# Designing a minibinder against osmotically inducible protein C

The target was osmotically inducible protein C from Bacillales, possibly a single domain of it. The site lay mostly on β-strands, with a helix alongside, and mixed nonpolar surface with charged side chains.

Target sequence: MSQLIQFKVEGKGNGMRTDAMAGKHQIAIDEPESFGGKDSAIDPLSAFLSSLMACENVMAQIIAQEMKFDLKGISFEVEGNLDIRGLMGDLEVKPYFKNVRVLAYVETSESQERIDELQKNVDIRCPIFRTLKDAGIPIENCWVKATVTV

Starting binder, 91 residues: QRARAMALGFDAEANERRARRSRVLWVVAKRIKEFSRENGAGFTLRELEELVEAAERERERLGDADDEEAERRLIELVDERLDRRLRERRQ

Predicted structure:
């Protein structure tokens, strides 16, 4: 039996700046001046990558508890590459990310093998990761151990 | 148009710097992961950050080395520092 839950975001554009609300929470998105914005907030593509990062983190917290994995901390670097000509109007150039890469530093006492297990489970269940992967966007990850020692 | 071409030109230089840093970061991260798996060893976040910083400085010193040569040299740097760290911990 399906359990569909709606996520809704409402907002307003003013020039290139967008102000959006999800319930009582808000986010602002803009562009750098070099692209015609006012550099007042994160750009849309970076915000998209930030949402992937956040989803990976949320899933890591949930799944670490399920695995009884000692997750003391996690930090990320997420990047994506695209050919700007597509969004600039060259219709023969695809405007979407050609690739996305997720690097995580996992602060833990656990082995790298356990980190690999965590990472696989996170990527399988993360809605944003799966949206990209199942859409056929090449996406790579590397989760490395960072230990807390004396 | 021209404003967009100017923006692309400006962004291209910054983008090239980010791309170079990203290549260094990914070479180092992948080697650290392999090293940890092979040796059953881990390093603190600070130690890993210092290693990445050292690798970034080494990449700058290599200047005009092509990407394959640069990668080989960075892996050698990473291996030497990680091996040294393991030897120090055995004492």
């Amino acid at each position: 039996m399906s359990q569909l839950i709606q996520f809704k975001v409402e907002g307003k554009g003013n020039g290139m700046r967008t102000d959006a609300m999800a319930g009582k929470h808000q986010i602002a998105i803009d562009e750098p001046e070099s692209f015609g914005g006012k550099d007042s907030a994160i750009d849309p593509l970076s915000a998209f990558l930030s949402s992937l990062m956040a989803c990976e983190n949320v899933m890591a917290q949930i799944i670490a508890q399920e695995m009884k994995f000692d997750l003391k901390g996690i930090s990320f670097e997420v990047e994506g590459n695209l050919d700007i000509r597509g969004l600039m109007g060259d219709l023969e150039v695809k405007p979407y990310f050609k690739n996305v890469r997720v690097l995580a530093y996992v602060e833990t006492s656990e082995s790298q093998e356990r980190i690999d297990e965590l990472q696989k489970n996170v990527d399988i269940r993360c809605p944003i990761f799966r949206t990209l992967k199942d859409a056929g966007i090449p996406i790579e990850n590397c989760w490395v151990k960072a230990t807390v020692t004396v | 148009q021209r404003a967009r071409a100017m923006a692309l030109g400006f962004d291209a230089e910054a983008n090239e710097r980010r791309a170079r840093r990203s290549r260094v970061l990914w070479v180092v991260a992948k080697r650290i992961k392999e090293f940890s798996r092979e040796n059953g060893a881990g390093f603190t976040l600070r130690e890993l950050e210092e290693l990445v910083e050292a690798a970034e400085r080494e990449r700058e010193r290599l200047g005009d080395a092509d990407d394959e040569e640069a990668e080989r040299r960075l892996i050698e740097l990473v291996d030497e520092r990680l091996d040294r760290r393991l030897r120090e911990r055995r004492q």

All structures and binding effects described here were computational predictions, not measurements.

In the starting model, the binder's first helix laid L25, W26 and A29 against target L103, with W26 also reaching R101, V102 and E140 through C142. Binder K33 and R37 formed salt bridges with target D116, as did binder K30 with target E140. Binder F43, in a loop, made a backbone hydrogen bond to target T147. From the second helix, L45 and L48 rested on target Y105 and A146.

Each candidate was compared with the parent sequence, the best design up to that point.

## L8M/A29L/R37K/L45I

In terms of predicted binding, L8M/A29L/R37K/L45I was a step backward from the parent sequence. Binder M8 moved from target M88 to F35 and I84, L29 reached target Y105 and V144, and K37 kept the D116 salt bridge. I45 traded target Y105 for E107, while binder L25 and W26 lost target E77 and V102, respectively. Four simultaneous replacements left the cause open.

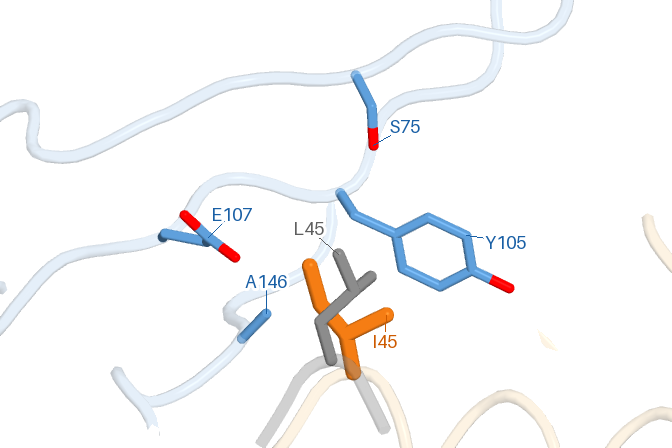
L45I near target Y105, E107 and A146, with the old side chain gray, the new one orange and target residues blue. In every panel, a dashed line is a polar contact in that particular model; the description keeps to bonds found in a majority of the models.

## L8F

Binding was modelled for L8F, and the result was parity with the parent sequence. In the binder's first helix, the ring kept the contact with target M88 and added F35. This extra nonpolar contact, away from the main site, apparently counted for little and was not retained.

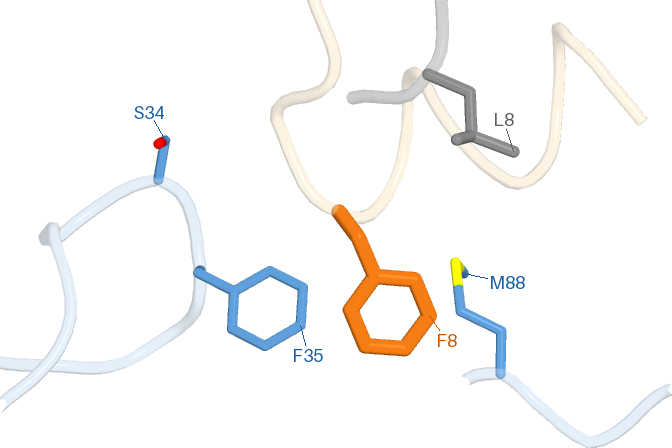
L8F with target S34, F35 and M88, the old binder superimposed on the new pose.

## A29L

The bottom line on A29L was poorer predicted binding. Alanine had touched only target L103, whereas leucine also reached Y105 and V144. However, binder L25 lost target E77 and W26 lost V102, just as in the first candidate. The larger side chain probably wedged the helix away from its original seat.

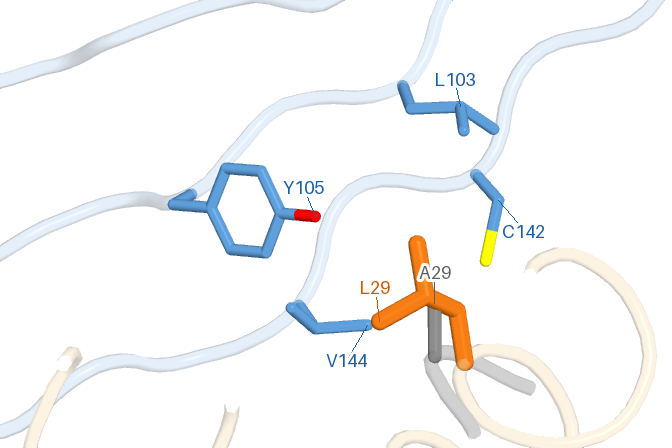
A29L among target L103, Y105, C142 and V144.

## L25F

With L25F, the binder was predicted to grip the target far worse. Leucine had fitted against target E77 and L103, but phenylalanine only grazed E77. A rigid ring seemed poorly suited to this spot beside an acidic side chain.

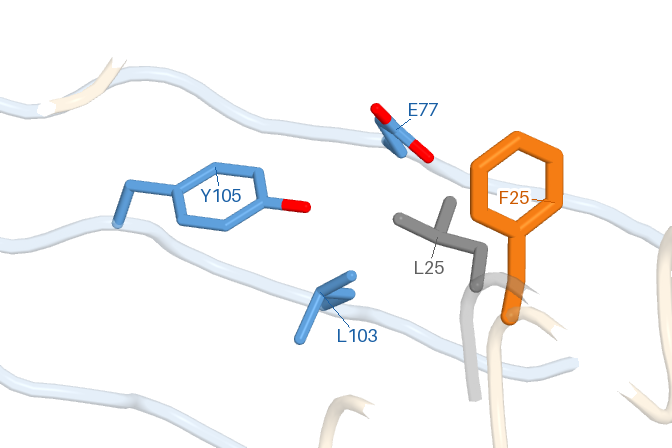
L25F beside target E77, L103 and Y105.

## L8V

For computed binding, L8V was neither a gain nor a loss. Valine gave up the contact with target M88 and found no lasting substitute. Since both enlarging and shrinking binder residue 8 made little difference, it appeared peripheral, and the parent sequence stood.

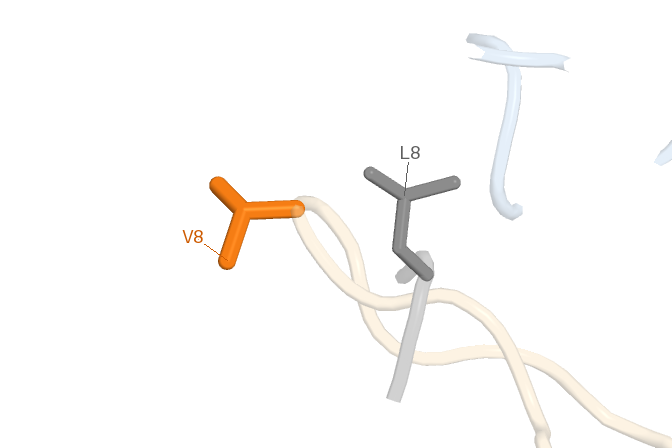
L8V, with the old binder superimposed on the new pose and no target residue near enough to draw.

## S22A/S36L/R46K/E53A

Modelling S22A/S36L/R46K/E53A gave a large loss in binding relative to the parent sequence. Binder S22 had hydrogen-bonded to target E79, and S36 had brushed Q112. R46 and E53, in the second helix, had no persistent target partners. The candidate could not be placed reliably on the target, so contacts could not explain the loss.

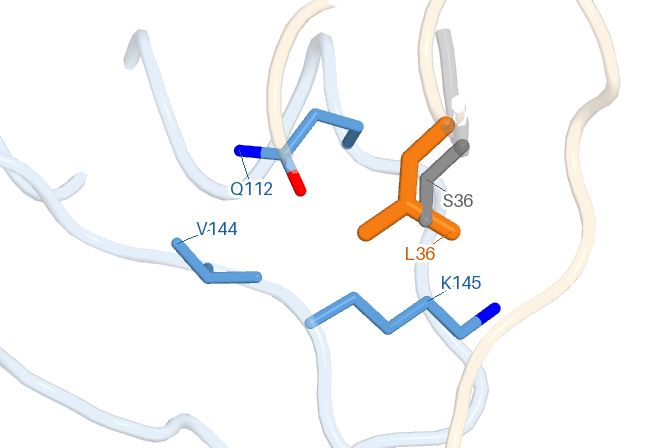
S36L near target Q112, V144 and K145.

## D11F/L25F/K33R/S36D

The verdict on D11F/L25F/K33R/S36D was much poorer predicted binding. Again, no trustworthy complex emerged. Binder D11 had been free of stable target contacts and S36 nearly so, whereas K33 had lain against target Q112, C142 and V144 and paired with D116. L25F had been very costly alone and may have sufficed here, leaving the other replacements unjudged.

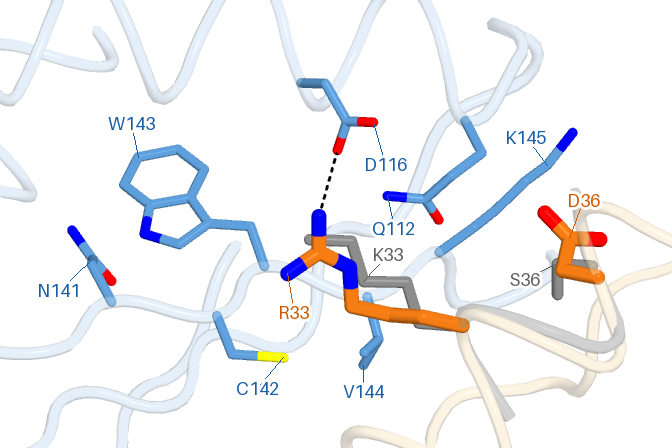
K33R and S36D near target Q112, D116 and N141 through K145.

## A7S/L8V/K30R/L45N

Carrying A7S/L8V/K30R/L45N, the binder was expected to hold the target less well. Binder S7 and V8 made no lasting contacts. R30, like lysine, paired with target E140 while sitting near the positive R101. N45 hydrogen-bonded to target E107 but gave up Y105 and A146, and binder L25 lost E77. Sacrificing nonpolar packing at position 45 was a plausible cause, though it was not isolated.

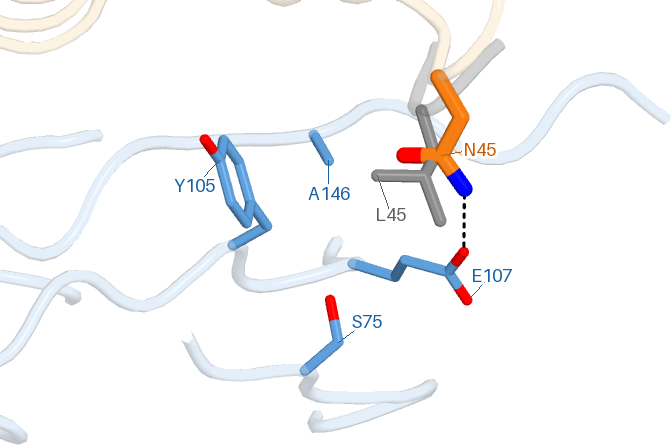
L45N with target S75, Y105, E107 and A146.

## S22H

In predicted binding, S22H fell behind the parent sequence. Histidine preserved the hydrogen bond to target E79 and added packing against it. One helical turn away, however, binder W26 lost target V102 and L103. The ring may have gained its local contact by unseating the tryptophan.

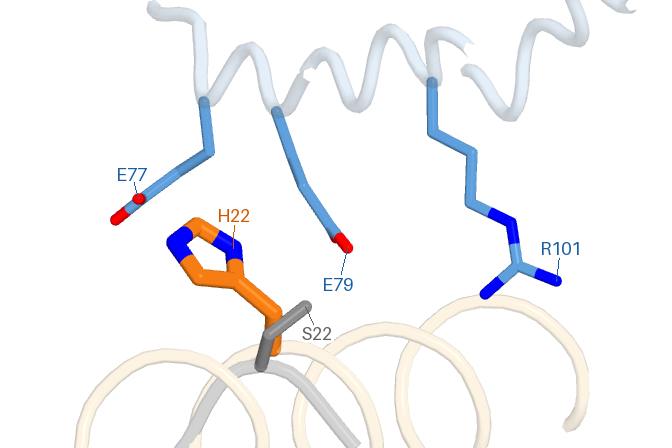
S22H near target E77, E79 and R101.

## L48I

When binding was computed for L48I, the result was a gain over the parent sequence. In the binder's second helix, isoleucine met the same target residues as leucine, Y105 and A146, while binder L25 loosened from E77 and L103. These contacts did not explain the gain, although the β-branched shape may have fitted better. This candidate became the parent sequence.

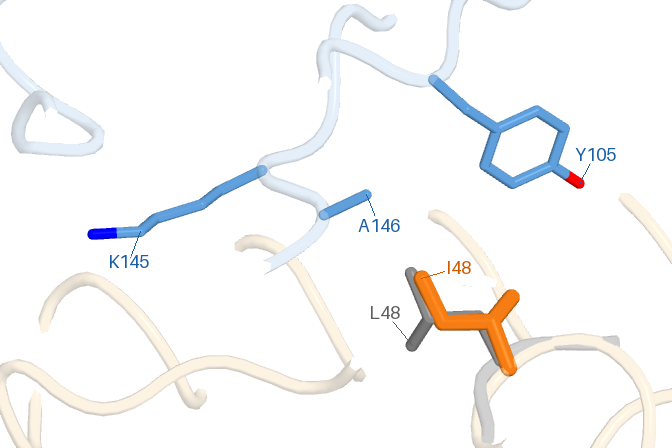
L48I against target Y105, K145 and A146.

## L45G

L45G came out with much poorer predicted binding. In the new parent sequence, binder L45 covered target Y105, E107 and A146, whereas glycine merely skimmed T149. Binder L25 regained target L103, but that did not compensate. Removing the side chain probably uncovered an important patch, and glycine may also have destabilized the second helix.

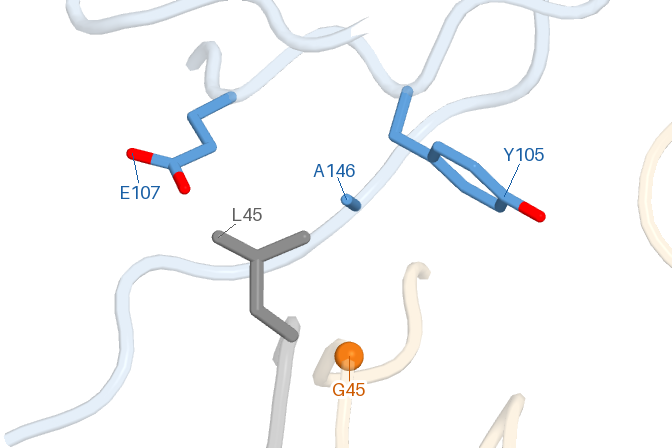
L45G beside target Y105, E107 and A146.

## S22A/L25R/A29G/S36V

With S22A/L25R/A29G/S36V, the binder was predicted to grip the target better. Binder A22 gave up the hydrogen bond to target E79. R25 replaced a loosely touching leucine and both packed against and formed a salt bridge with target E77. G29 lay lightly over target L103, Y105, C142 and V144, and V36 packed against K145, which serine had hardly reached.

Binder K30 gained target C142, losing both its E140 salt bridge and its proximity to R101. K33 gained C142 and V144, while W26 lost V102. Charge pairing and a closer approach of the helix were reasonable explanations, but no single replacement could be credited. All four joined L48I in the parent sequence.

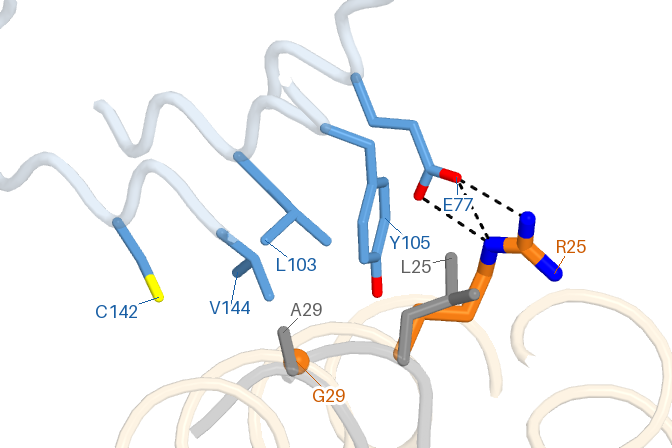
A29G and L25R facing target E77, L103, Y105, C142 and V144.

## L8F/A22L/W26M/F43R

For modelled binding, L8F/A22L/W26M/F43R was a long step backward. Binder F8 reached target F35 and M88, L22 met E79 and R101, and R43 kept the backbone bond to T147 and added another. Methionine at 26 held only target L103 and E140, losing R101, N141 and C142. Binder K30 and K33 also left C142, although K30 recovered its E140 salt bridge. Loss of the broad tryptophan ring was the likeliest cause, but it was not tested alone.

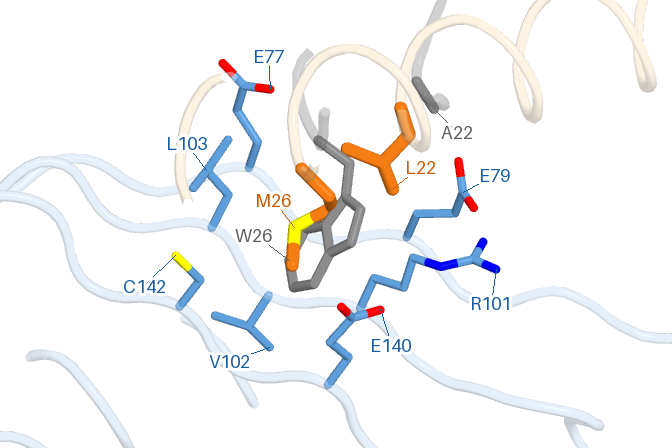
W26M and A22L near target E79, R101, L103, E140 and C142.

## A22E/K33R/R37I/L45W

Binding was predicted for A22E/K33R/R37I/L45W, and the result was a loss relative to the parent sequence. Binder E22 put a negative charge beside target E77 and E79, and I37 touched Q112 but could not pair with D116. R33 preserved lysine's contacts, while W45 added target S75 and a hydrogen bond to E107. Repulsion and the missing salt bridge may have outweighed any benefit of that extra surface.

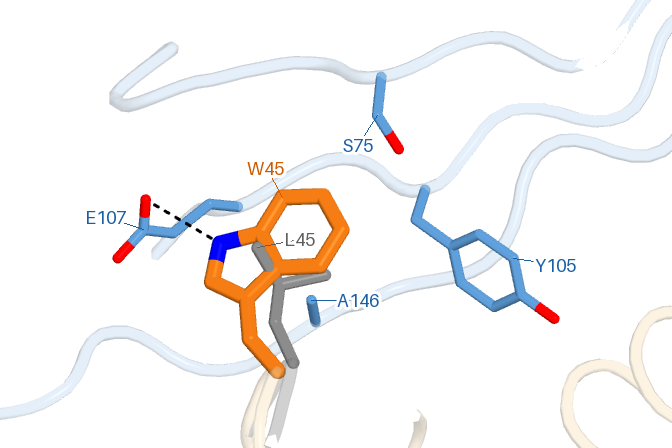
L45W over target S75, Y105, E107 and A146.

## R25A/K30Q/I32T/V36S

The bottom line on R25A/K30Q/I32T/V36S was weaker computed binding. Binder A25 lost the salt bridge to target E77, and S36 lost the packing on K145. Q30 and T32 still met target C142 and V144, respectively. The result was consistent with useful roles for R25 and V36, without separating them.

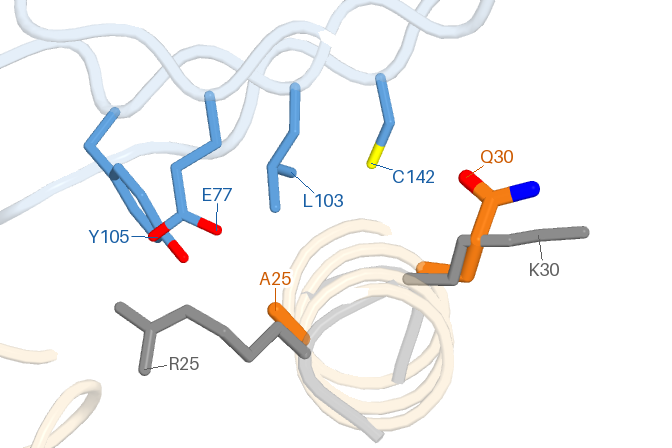
R25A and K30Q near target E77, L103, Y105 and C142.

## The resulting design and what the target wanted

The best design carried S22A/L25R/A29G/S36V/L48I. It was predicted to bind far better than the starting design, with a confidently modelled interface.

Its sequence: QRARAMALGFDAEANERRARRARVRWVVGKRIKEFVRENGAGFTLREIEELVEAAERERERLGDADDEEAERRLIELVDERLDRRLRERRQ

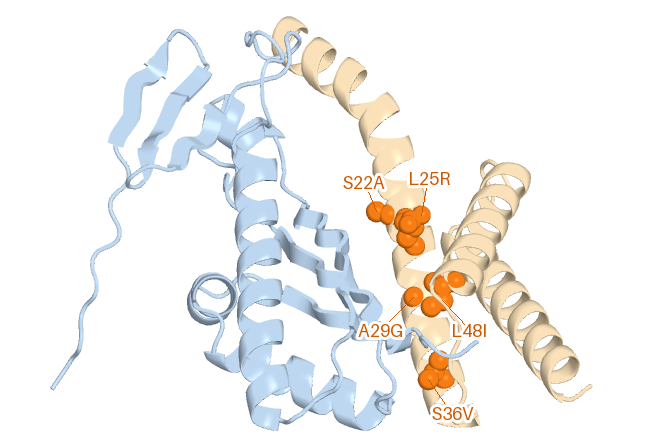
The whole final complex, with the target pale blue, the binder pale orange and side chains that differ from the start as orange spheres.

The predictions favored a binder helix lying close along the target's strands. Binder W26 spread across target R101, L103 and E140 through C142, with small residues at 22 and 29 on either side. Positive side chains faced the acidic residues: binder R25 met target E77, and K33 and R37 met D116. Binder K30, I32 and V36 packed against target C142, V144 and K145, respectively.

Beyond that helix, the favored design kept the F43 backbone bond to target T147 and covered Y105 and A146 with aliphatic side chains, leucine at 45 and isoleucine at 48. Binder position 8 appeared to matter little.

Single replacements argued against histidine at 22, phenylalanine at 25, leucine at 29 and glycine at 45. Combined replacements suggested, less firmly, avoiding an acid at 22, a smaller side chain at 26, a polar one at 45 and loss of positive charge at 25 or 37. Overall, the predictions favored close fit and complementary charge over added bulk.